The starting design is a 116-residue nanobody set against its target, bacterial Protease I. Every structure and change in binding described here is computed, not measured.

Target sequence: MSKKALFIIPPERFNEDELFHPKEALENEGIEVTIASTKTGEIIGDYQGKVESTTLFTDVSSNDYNAVAVIGGSGTNDYLWNNQDLQTYLKQAYEQKVLVTGICAGSVSVVQTGLLEGRTATCYPVDIQINQLKDNNVKYVSEHVVAYNDIITGDGPDGAKEFGQSLVKALR

Starting nanobody: QLQLVESGGGLVQAGGSLRLSCTASGSSYYMGWFRQGPGKEREFVAVISSVDLRTYYVDSVKGRFTISRDNAKNTLYLQMNSLKSEDTAVYYCAALGASPGDFSYWGKGTRVTVSS

Computed backbone of the complex, before any changes:
Amino acid sequence: MSKKALFIIPPERFNEDELFHPKEALENEGIEVTIASTKTGEIIGDYQGKVESTTLFTDVSSNDYNAVAVIGGSGTNDYLWNNQDLQTYLKQAYEQKVLVTGICAGSVSVVQTGLLEGRTATCYPVDIQINQLKDNNVKYVSEHVVAYNDIITGDGPDGAKEFGQSLVKALR
Amino acid sequence: QLQLVESGGGLVQAGGSLRLSCTASGSSYYMGWFRQGPGKEREFVAVISSVDLRTYYVDSVKGRFTISRDNAKNTLYLQMNSLKSEDTAVYYCAALGASPGDFSYWGKGTRVTVSS
């Protein structure tokens, strides 16, 4: 009965701190982490970090996971914003009571589903991300983590440890 | 507007050491070093985060180069040991700008020449 989390990353240029800190936190608590993307195989992060994507996110059921996390990075803007397959996946996960989360540019992917409309969230503190929240009727706050029972958002690499701890708390 | 000024470049024999410095007019979460060798594209060398000082290096310099920063002085360093001729390049200090992973602020560079 170990818990499982699905981390969704772009096919290139994920942020290493935003991936590895939460992954380490979850794995240290015995929570299995699956890394998925829009491709399988080796993926290179913004700073030469390497990780294996074992599946397309479209190839796995959200029912198999207790949480989904959209990881940021410069590639997240390019591949995971305005991504209809991702928005559909996150909405289905939400309907199935899976914890839906995102960090940095990944928070924007969660915001773009409409699930946070009228609520408060965080993202990386740059205009392009903050404007995405505003355009979707989500109030931006300058916090490392904003955690609801159903959705958690994180701000970026310097909040990645806190984001990971928030996921641990939500899944225990 | 973040300004970056490099120093410490020069001529050094292969196997030698050199320390580069970069003074910044402010801080950024990621600061790093890039380099451009003769006839080559600019390549990532090293980056360091501001909070937990997490470092990342290109494989060709691991074990030889050490990036560090003094947040109180807004100063970035690159200690380069066991230098090789292929380390010859103009070294640029860079800082994270408006988008994650997108370095928008650059110094003018400092030249490092490694002779045989």

Numbering runs sequentially along each chain, not by an antibody scheme. The binder's Tyr30, Phe44, Val47, Tyr56 and Phe103 gather around target Tyr47, a loop residue. Binder Tyr30, Arg54 and Tyr56 engage Asp17 on a target helix, while binder Asp52 and Asp59 form salt bridges with target Lys161 and Lys50, respectively. Each round changes the parent, the best binder so far.

## Round 1

Problem: Lysine stands in place of Tyr30, and tyrosine in place of Arg54. Tyr30 hydrogen-bonds to target Asn15 and Asp17; Arg54 bonds to Asp17 and His21. Which way does predicted binding move?

Solution: Sharply downward, and no reliable pose emerges. Losing two partners of target Asp17 may be responsible, but the changes cannot be separated here.

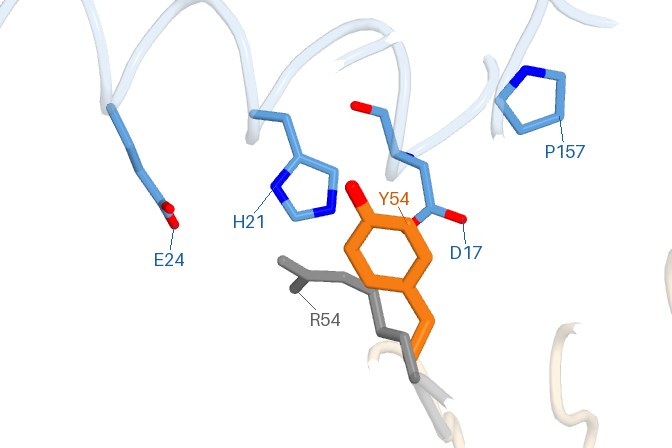
Tyrosine (orange) in place of Arg54 (gray), overlaid on the parent's pose near target Asp17, His21 and Glu24 (blue). Only one of the repeated predictions is pictured each time, with dashes for its possible hydrogen bonds; only those that persist from model to model count as bonds in the text.

## Round 2

Problem: Gly101 only grazes target Asp46, Tyr47 and Ser74. Would a variant with serine in its place be preferred over the parent?

Solution: Yes, it is predicted to bind better and becomes the parent. Ser101 rests against target Asp46, and binder Pro100 gains a backbone hydrogen bond to target Tyr47. Serine, less flexible than glycine, may steady the loop.

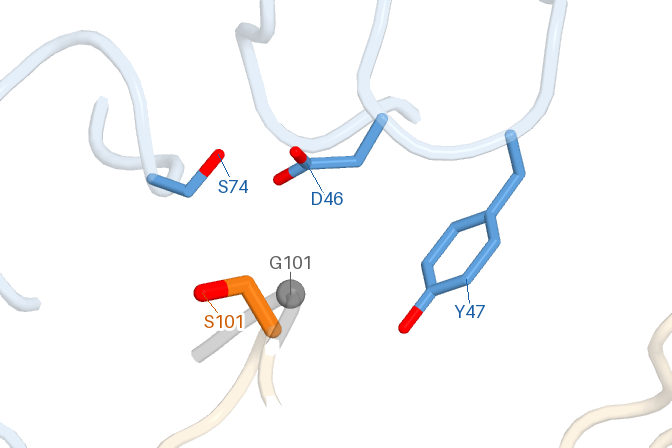
Serine in place of Gly101, near target Asp46, Tyr47 and Ser74.

## Round 3

Problem: Tyr56 lies against target Glu16 and Tyr47 and hydrogen-bonds to Asp17. With lysine in its place, will the target be bound less tightly?

Solution: Yes, far less tightly in the prediction, with no convincing pose. Despite the acidic neighbours, a flexible positive chain apparently cannot replace the ring and hydroxyl.

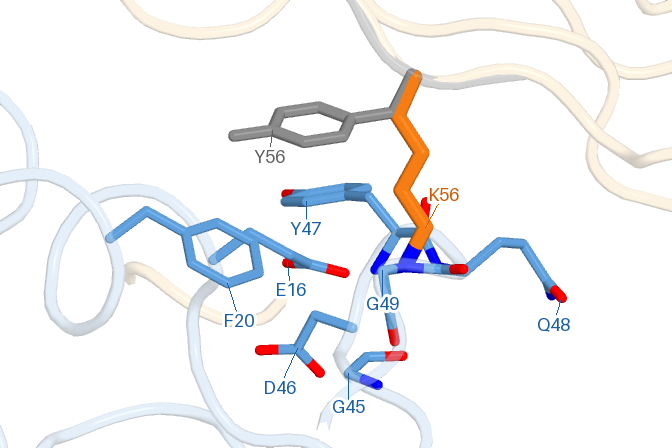
Lysine in place of Tyr56, overlaid near target Glu16, Phe20 and Tyr47.

## Round 4

Problem: Pro100 touches target Cys104 and Tyr124, and its backbone bonds to Tyr47. Would arginine in its place be a gain or a loss?

Solution: A predicted loss. Arginine bonds to the backbone of target Asp46 and leans on Tyr47, but forfeits proline's interactions. Proline's rigid ring probably helps shape the loop.

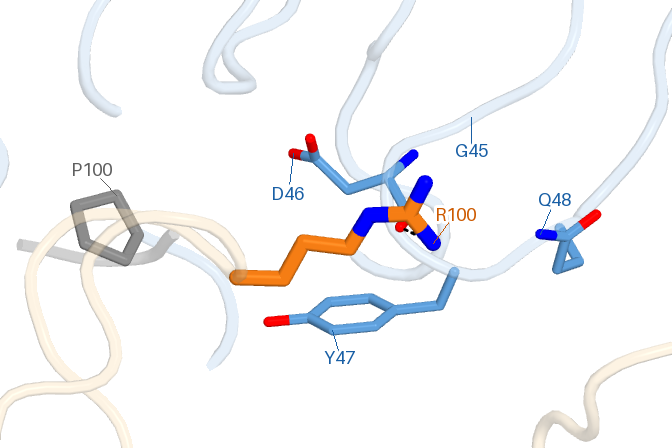
Arginine in place of Pro100, near target Asp46 and Tyr47.

## Round 5

Problem: Tyr30 bonds to target Asn15 and Asp17 and nestles against Tyr47 and Pro157. How does asparagine in its place change affinity?

Solution: Predicted affinity falls steeply, leaving no dependable pose. Asparagine can hydrogen-bond, but is probably too short to span these partners.

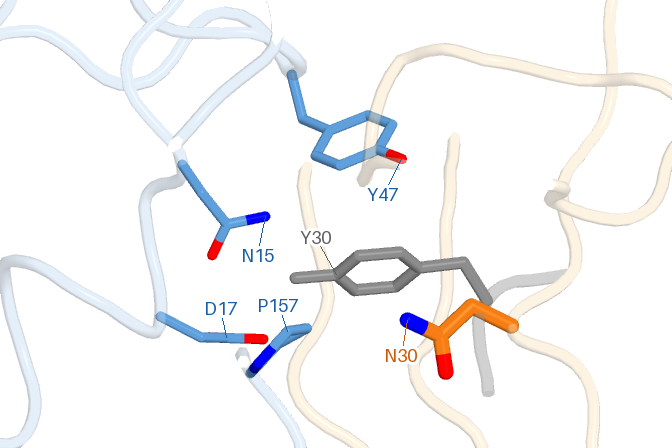
Asparagine in place of Tyr30, overlaid near target Asn15, Asp17, Tyr47 and Pro157.

## Round 6

Problem: Glutamate goes in place of Tyr30 and valine in place of Tyr56. Both tyrosines contact target Asp17 and Tyr47. Does recognition improve?

Solution: No, modelled recognition worsens greatly, and the binder's placement is uncertain. Either change could be responsible, since each removes a ring and a hydrogen-bond donor.

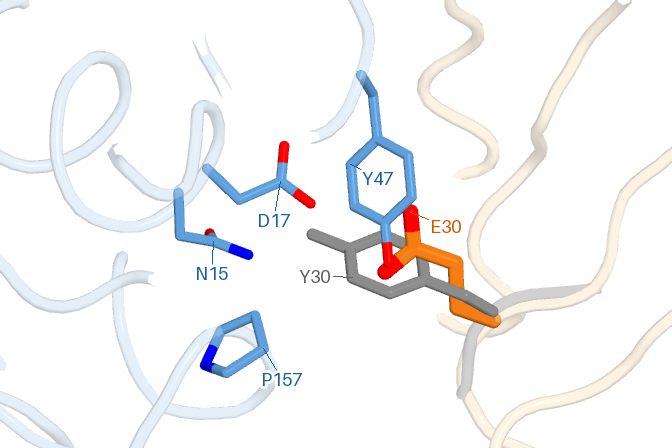
Glutamate in place of Tyr30, overlaid near target Asp17 and Tyr47.

## Round 7

Problem: The only change is glutamate in place of Tyr30, the partner of target Asn15 and Asp17. In which direction does binding move?

Solution: Steeply downward in the model, without a trustworthy pose, so this change is damaging by itself. Besides removing the ring, it may repel target Asp17.

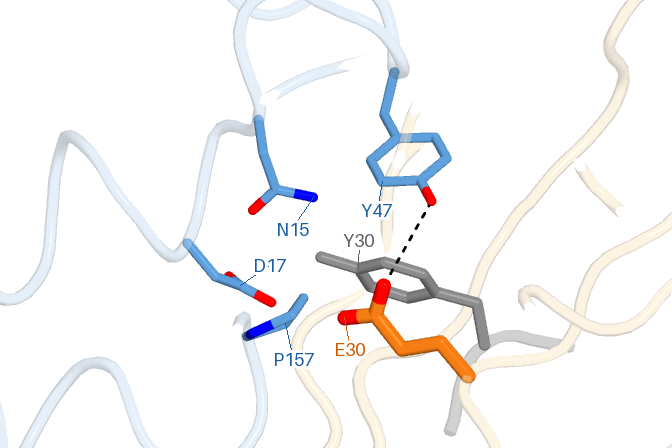
Glutamate in place of Tyr30, near target Asn15 and Asp17.

## Round 8

Problem: Serine goes in place of Ala98, which skims target Tyr124 and Val126, and tyrosine in place of Phe103, which rests on target Tyr47. Would this variant be preferred?

Solution: Yes, it is expected to bind better, and both changes carry forward. Ser98 meets target Tyr124 and Pro157, its backbone bonding to Asn15 and Tyr124, while Tyr103 has no lasting contact. Binder Leu96 now touches target Tyr47. Binder Pro100 trades its hydrogen bond and its contact with target Tyr124 for packing against Asp46 and Tyr47. The loop seems to resettle, though neither change can be credited alone.

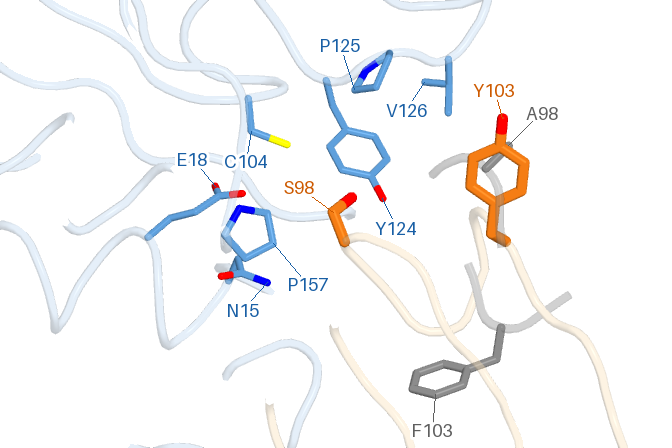
Serine in place of Ala98 and tyrosine in place of Phe103, with target Asn15, Tyr124 and Pro157.

## Round 9

Problem: Tyr30 still contacts target Asn15, Asp17, Tyr47 and Pro157. With histidine in its place, will the target be held less tightly?

Solution: Yes, computed binding is much weaker, with no settled pose. Histidine is aromatic and polar, but probably lacks tyrosine's reach.

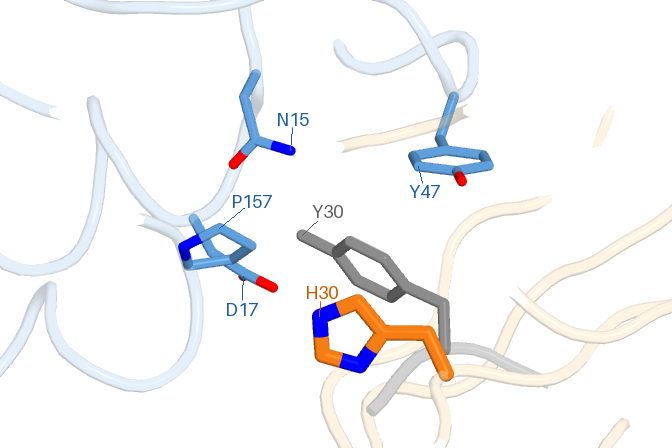
Histidine in place of Tyr30, overlaid near target Asn15, Asp17 and Tyr47.

## Round 10

Problem: Asp102 only brushes target Tyr124. Would leucine in its place be a gain or a loss?

Solution: A predicted gain, and Leu102 joins the parent. It too scarcely reaches target Tyr124, so contacts do not explain the result. Shedding a negative charge near an acidic surface might help.

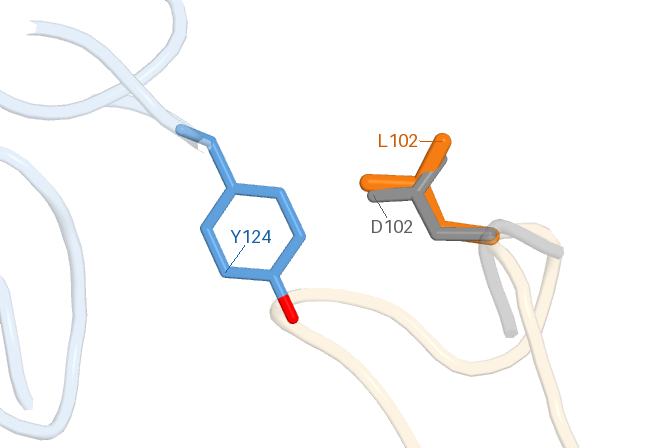
Leucine in place of Asp102, near target Tyr124.

## Round 11

Problem: Binder Val47 sits against target Tyr47. How does isoleucine in place of this valine change affinity?

Solution: It lowers predicted affinity greatly. The contact persists, but binder Asp52 now lies near the like-charged target Asp17, and binder Ser99 loses touch with target Asp46. One extra carbon may nudge the interface out of register.

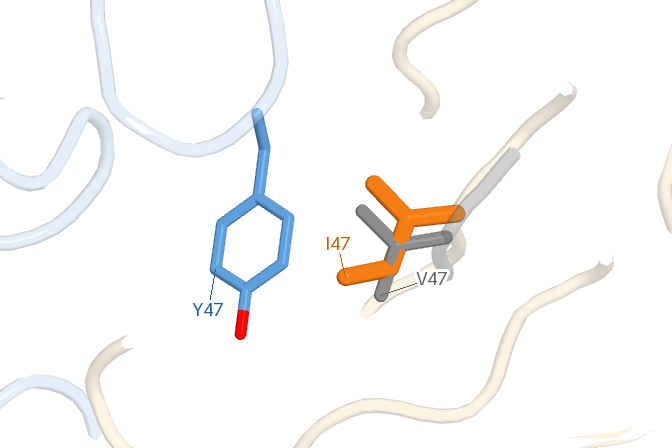
Isoleucine in place of binder Val47, beside target Tyr47.

## Round 12

Problem: The present parent receives glutamate in place of Tyr30, which still bonds to target Asn15 and Asp17. Does this improve recognition?

Solution: No, predicted recognition is far worse, with no credible pose. The intervening loop changes apparently cannot compensate for the missing tyrosine.

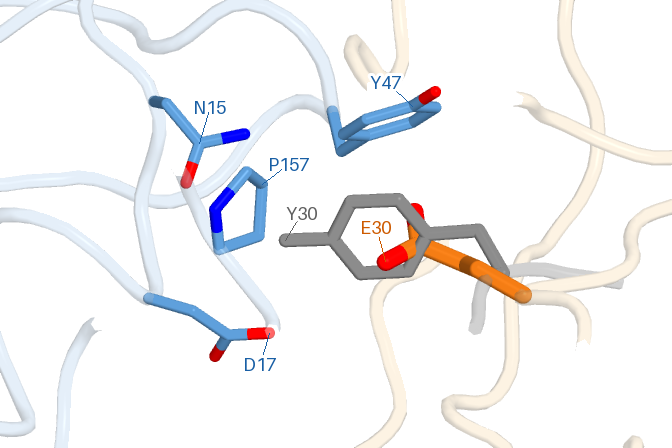
Glutamate in place of Tyr30, overlaid near target Asn15, Asp17 and Pro157.

## Round 13

Problem: Asparagine goes in place of Tyr56, which contacts target Glu16, Asp17, Phe20 and Tyr47, and histidine in place of Leu96, which touches target Tyr47. Which way does binding move?

Solution: Far downward in the prediction, with the pose unresolved. Both changes put polar groups where hydrophobic surface meets target Tyr47, so either could contribute.

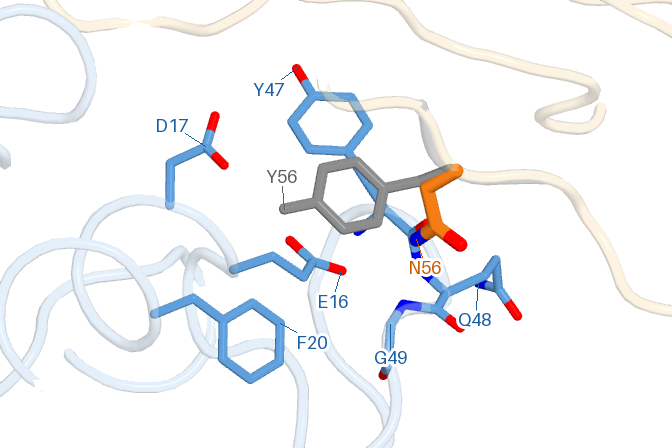
Asparagine in place of Tyr56, overlaid near target Glu16, Asp17, Phe20 and Tyr47.

## Round 14

Problem: Ser98 touches target Tyr124 and Pro157 and makes backbone bonds to Asn15 and Tyr124. Would alanine in its place be preferred?

Solution: No; predicted binding is about equal, so Ser98 stays. Alanine keeps those contacts, while binder Tyr56 gains target Gly49 and binder Asp52 loses its salt bridge to target Lys161. The serine hydroxyl seems dispensable, hinting that Tyr103 matters in round 8.

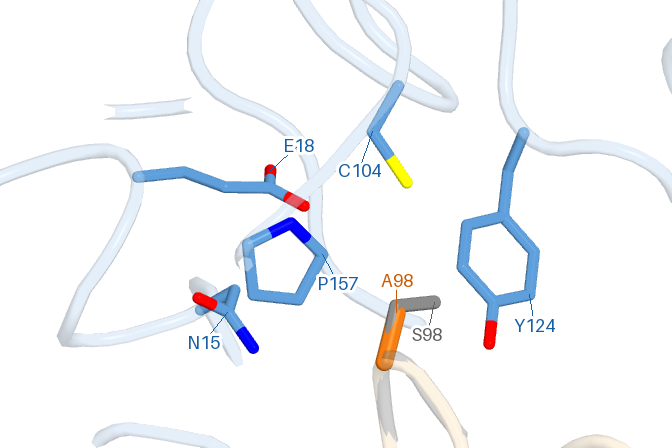
Alanine in place of Ser98, near target Asn15, Tyr124 and Pro157.

## Round 15

Problem: Tyr56 bonds to target Asp17 and touches Glu16, Phe20 and Tyr47. Will tryptophan in its place loosen binding?

Solution: Yes, modelled binding is much looser. Tryptophan retains only target Glu16, and binder Asp52 loses its hydrogen bond to target His21. Tyrosine's shape and hydroxyl appear to matter beyond aromaticity alone.

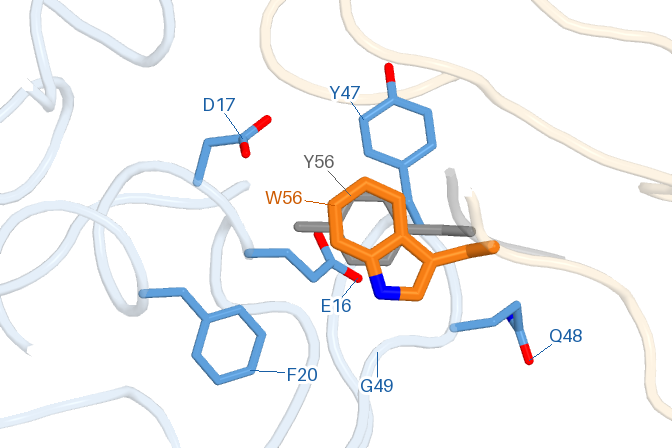
Tryptophan in place of Tyr56, near target Glu16, Asp17, Phe20 and Tyr47.

## Round 16

Problem: Tyr30 fits among target Asn15, Asp17, Tyr47 and Pro157. Would tryptophan in its place be a gain or a loss?

Solution: A large predicted loss, with no reliable placement. The bulkier ring probably cannot reproduce tyrosine's fit and paired hydrogen bonds.

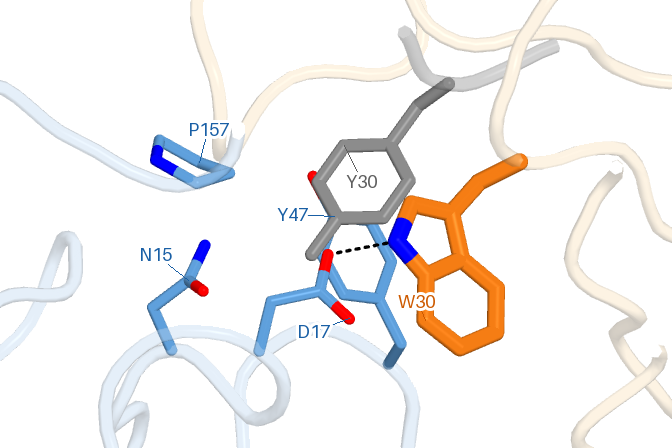
Tryptophan in place of Tyr30, overlaid near target Asn15, Asp17 and Tyr47.

## Round 17

Problem: Pro100 now rests against target Asp46 and Tyr47. How does leucine in its place change affinity?

Solution: Expected affinity drops sharply. Leucine keeps only target Tyr47, and binder Ser99 shifts from target Asp46 to Ser74. As with arginine, losing proline's constraint probably reshapes the loop.

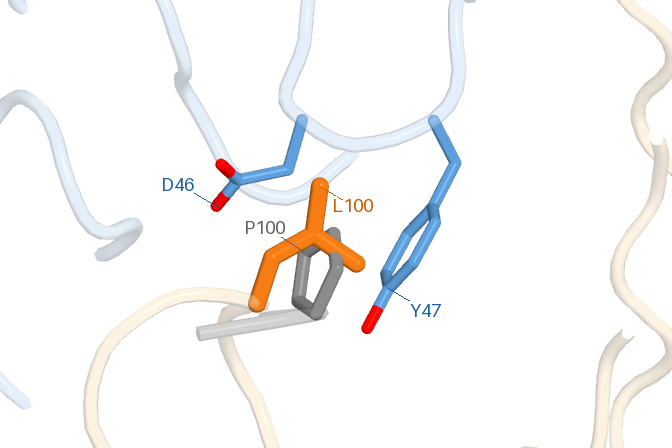
Leucine in place of Pro100, near target Asp46 and Tyr47.

## The resulting design

The best design carries Ser98, Ser101, Leu102 and Tyr103. Its interface is confidently modelled, and it is predicted to bind far better than the start.

Final sequence: QLQLVESGGGLVQAGGSLRLSCTASGSSYYMGWFRQGPGKEREFVAVISSVDLRTYYVDSVKGRFTISRDNAKNTLYLQMNSLKSEDTAVYYCAALGSSPSLYSYWGKGTRVTVSS

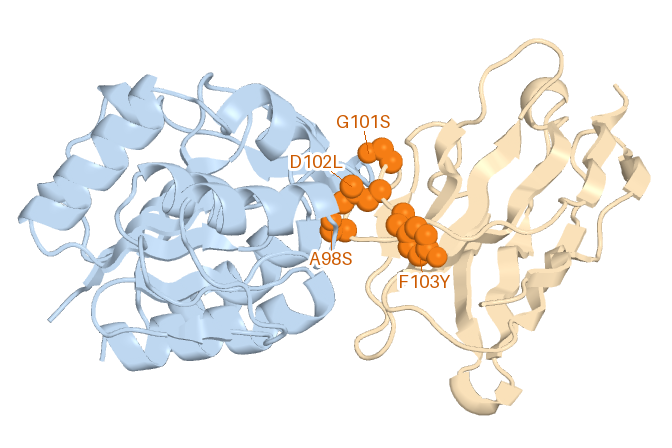
The final complex, with the target pale blue, the binder pale orange and changed side chains as orange spheres.

The predictions favor tyrosines at binder positions 30 and 56, each pairing a hydrogen bond to target Asp17 with packing against target Tyr47. The binder's hydrophobic Phe44, Val47 and Leu96 further enclose that ring. Complementary charges accompany this core, though none is tested alone: binder Asp52 and Asp59 meet target lysines, and binder Arg54 meets target Asp17 and Glu24.

In the binder's loop, the predictions favor a small residue at 98, proline at 100, serine at 101, leucine over aspartate at 102 and, less certainly, tyrosine at 103. They argue against replacing either core tyrosine, even with another aromatic, enlarging Val47, or exchanging Pro100 for a longer, flexible side chain.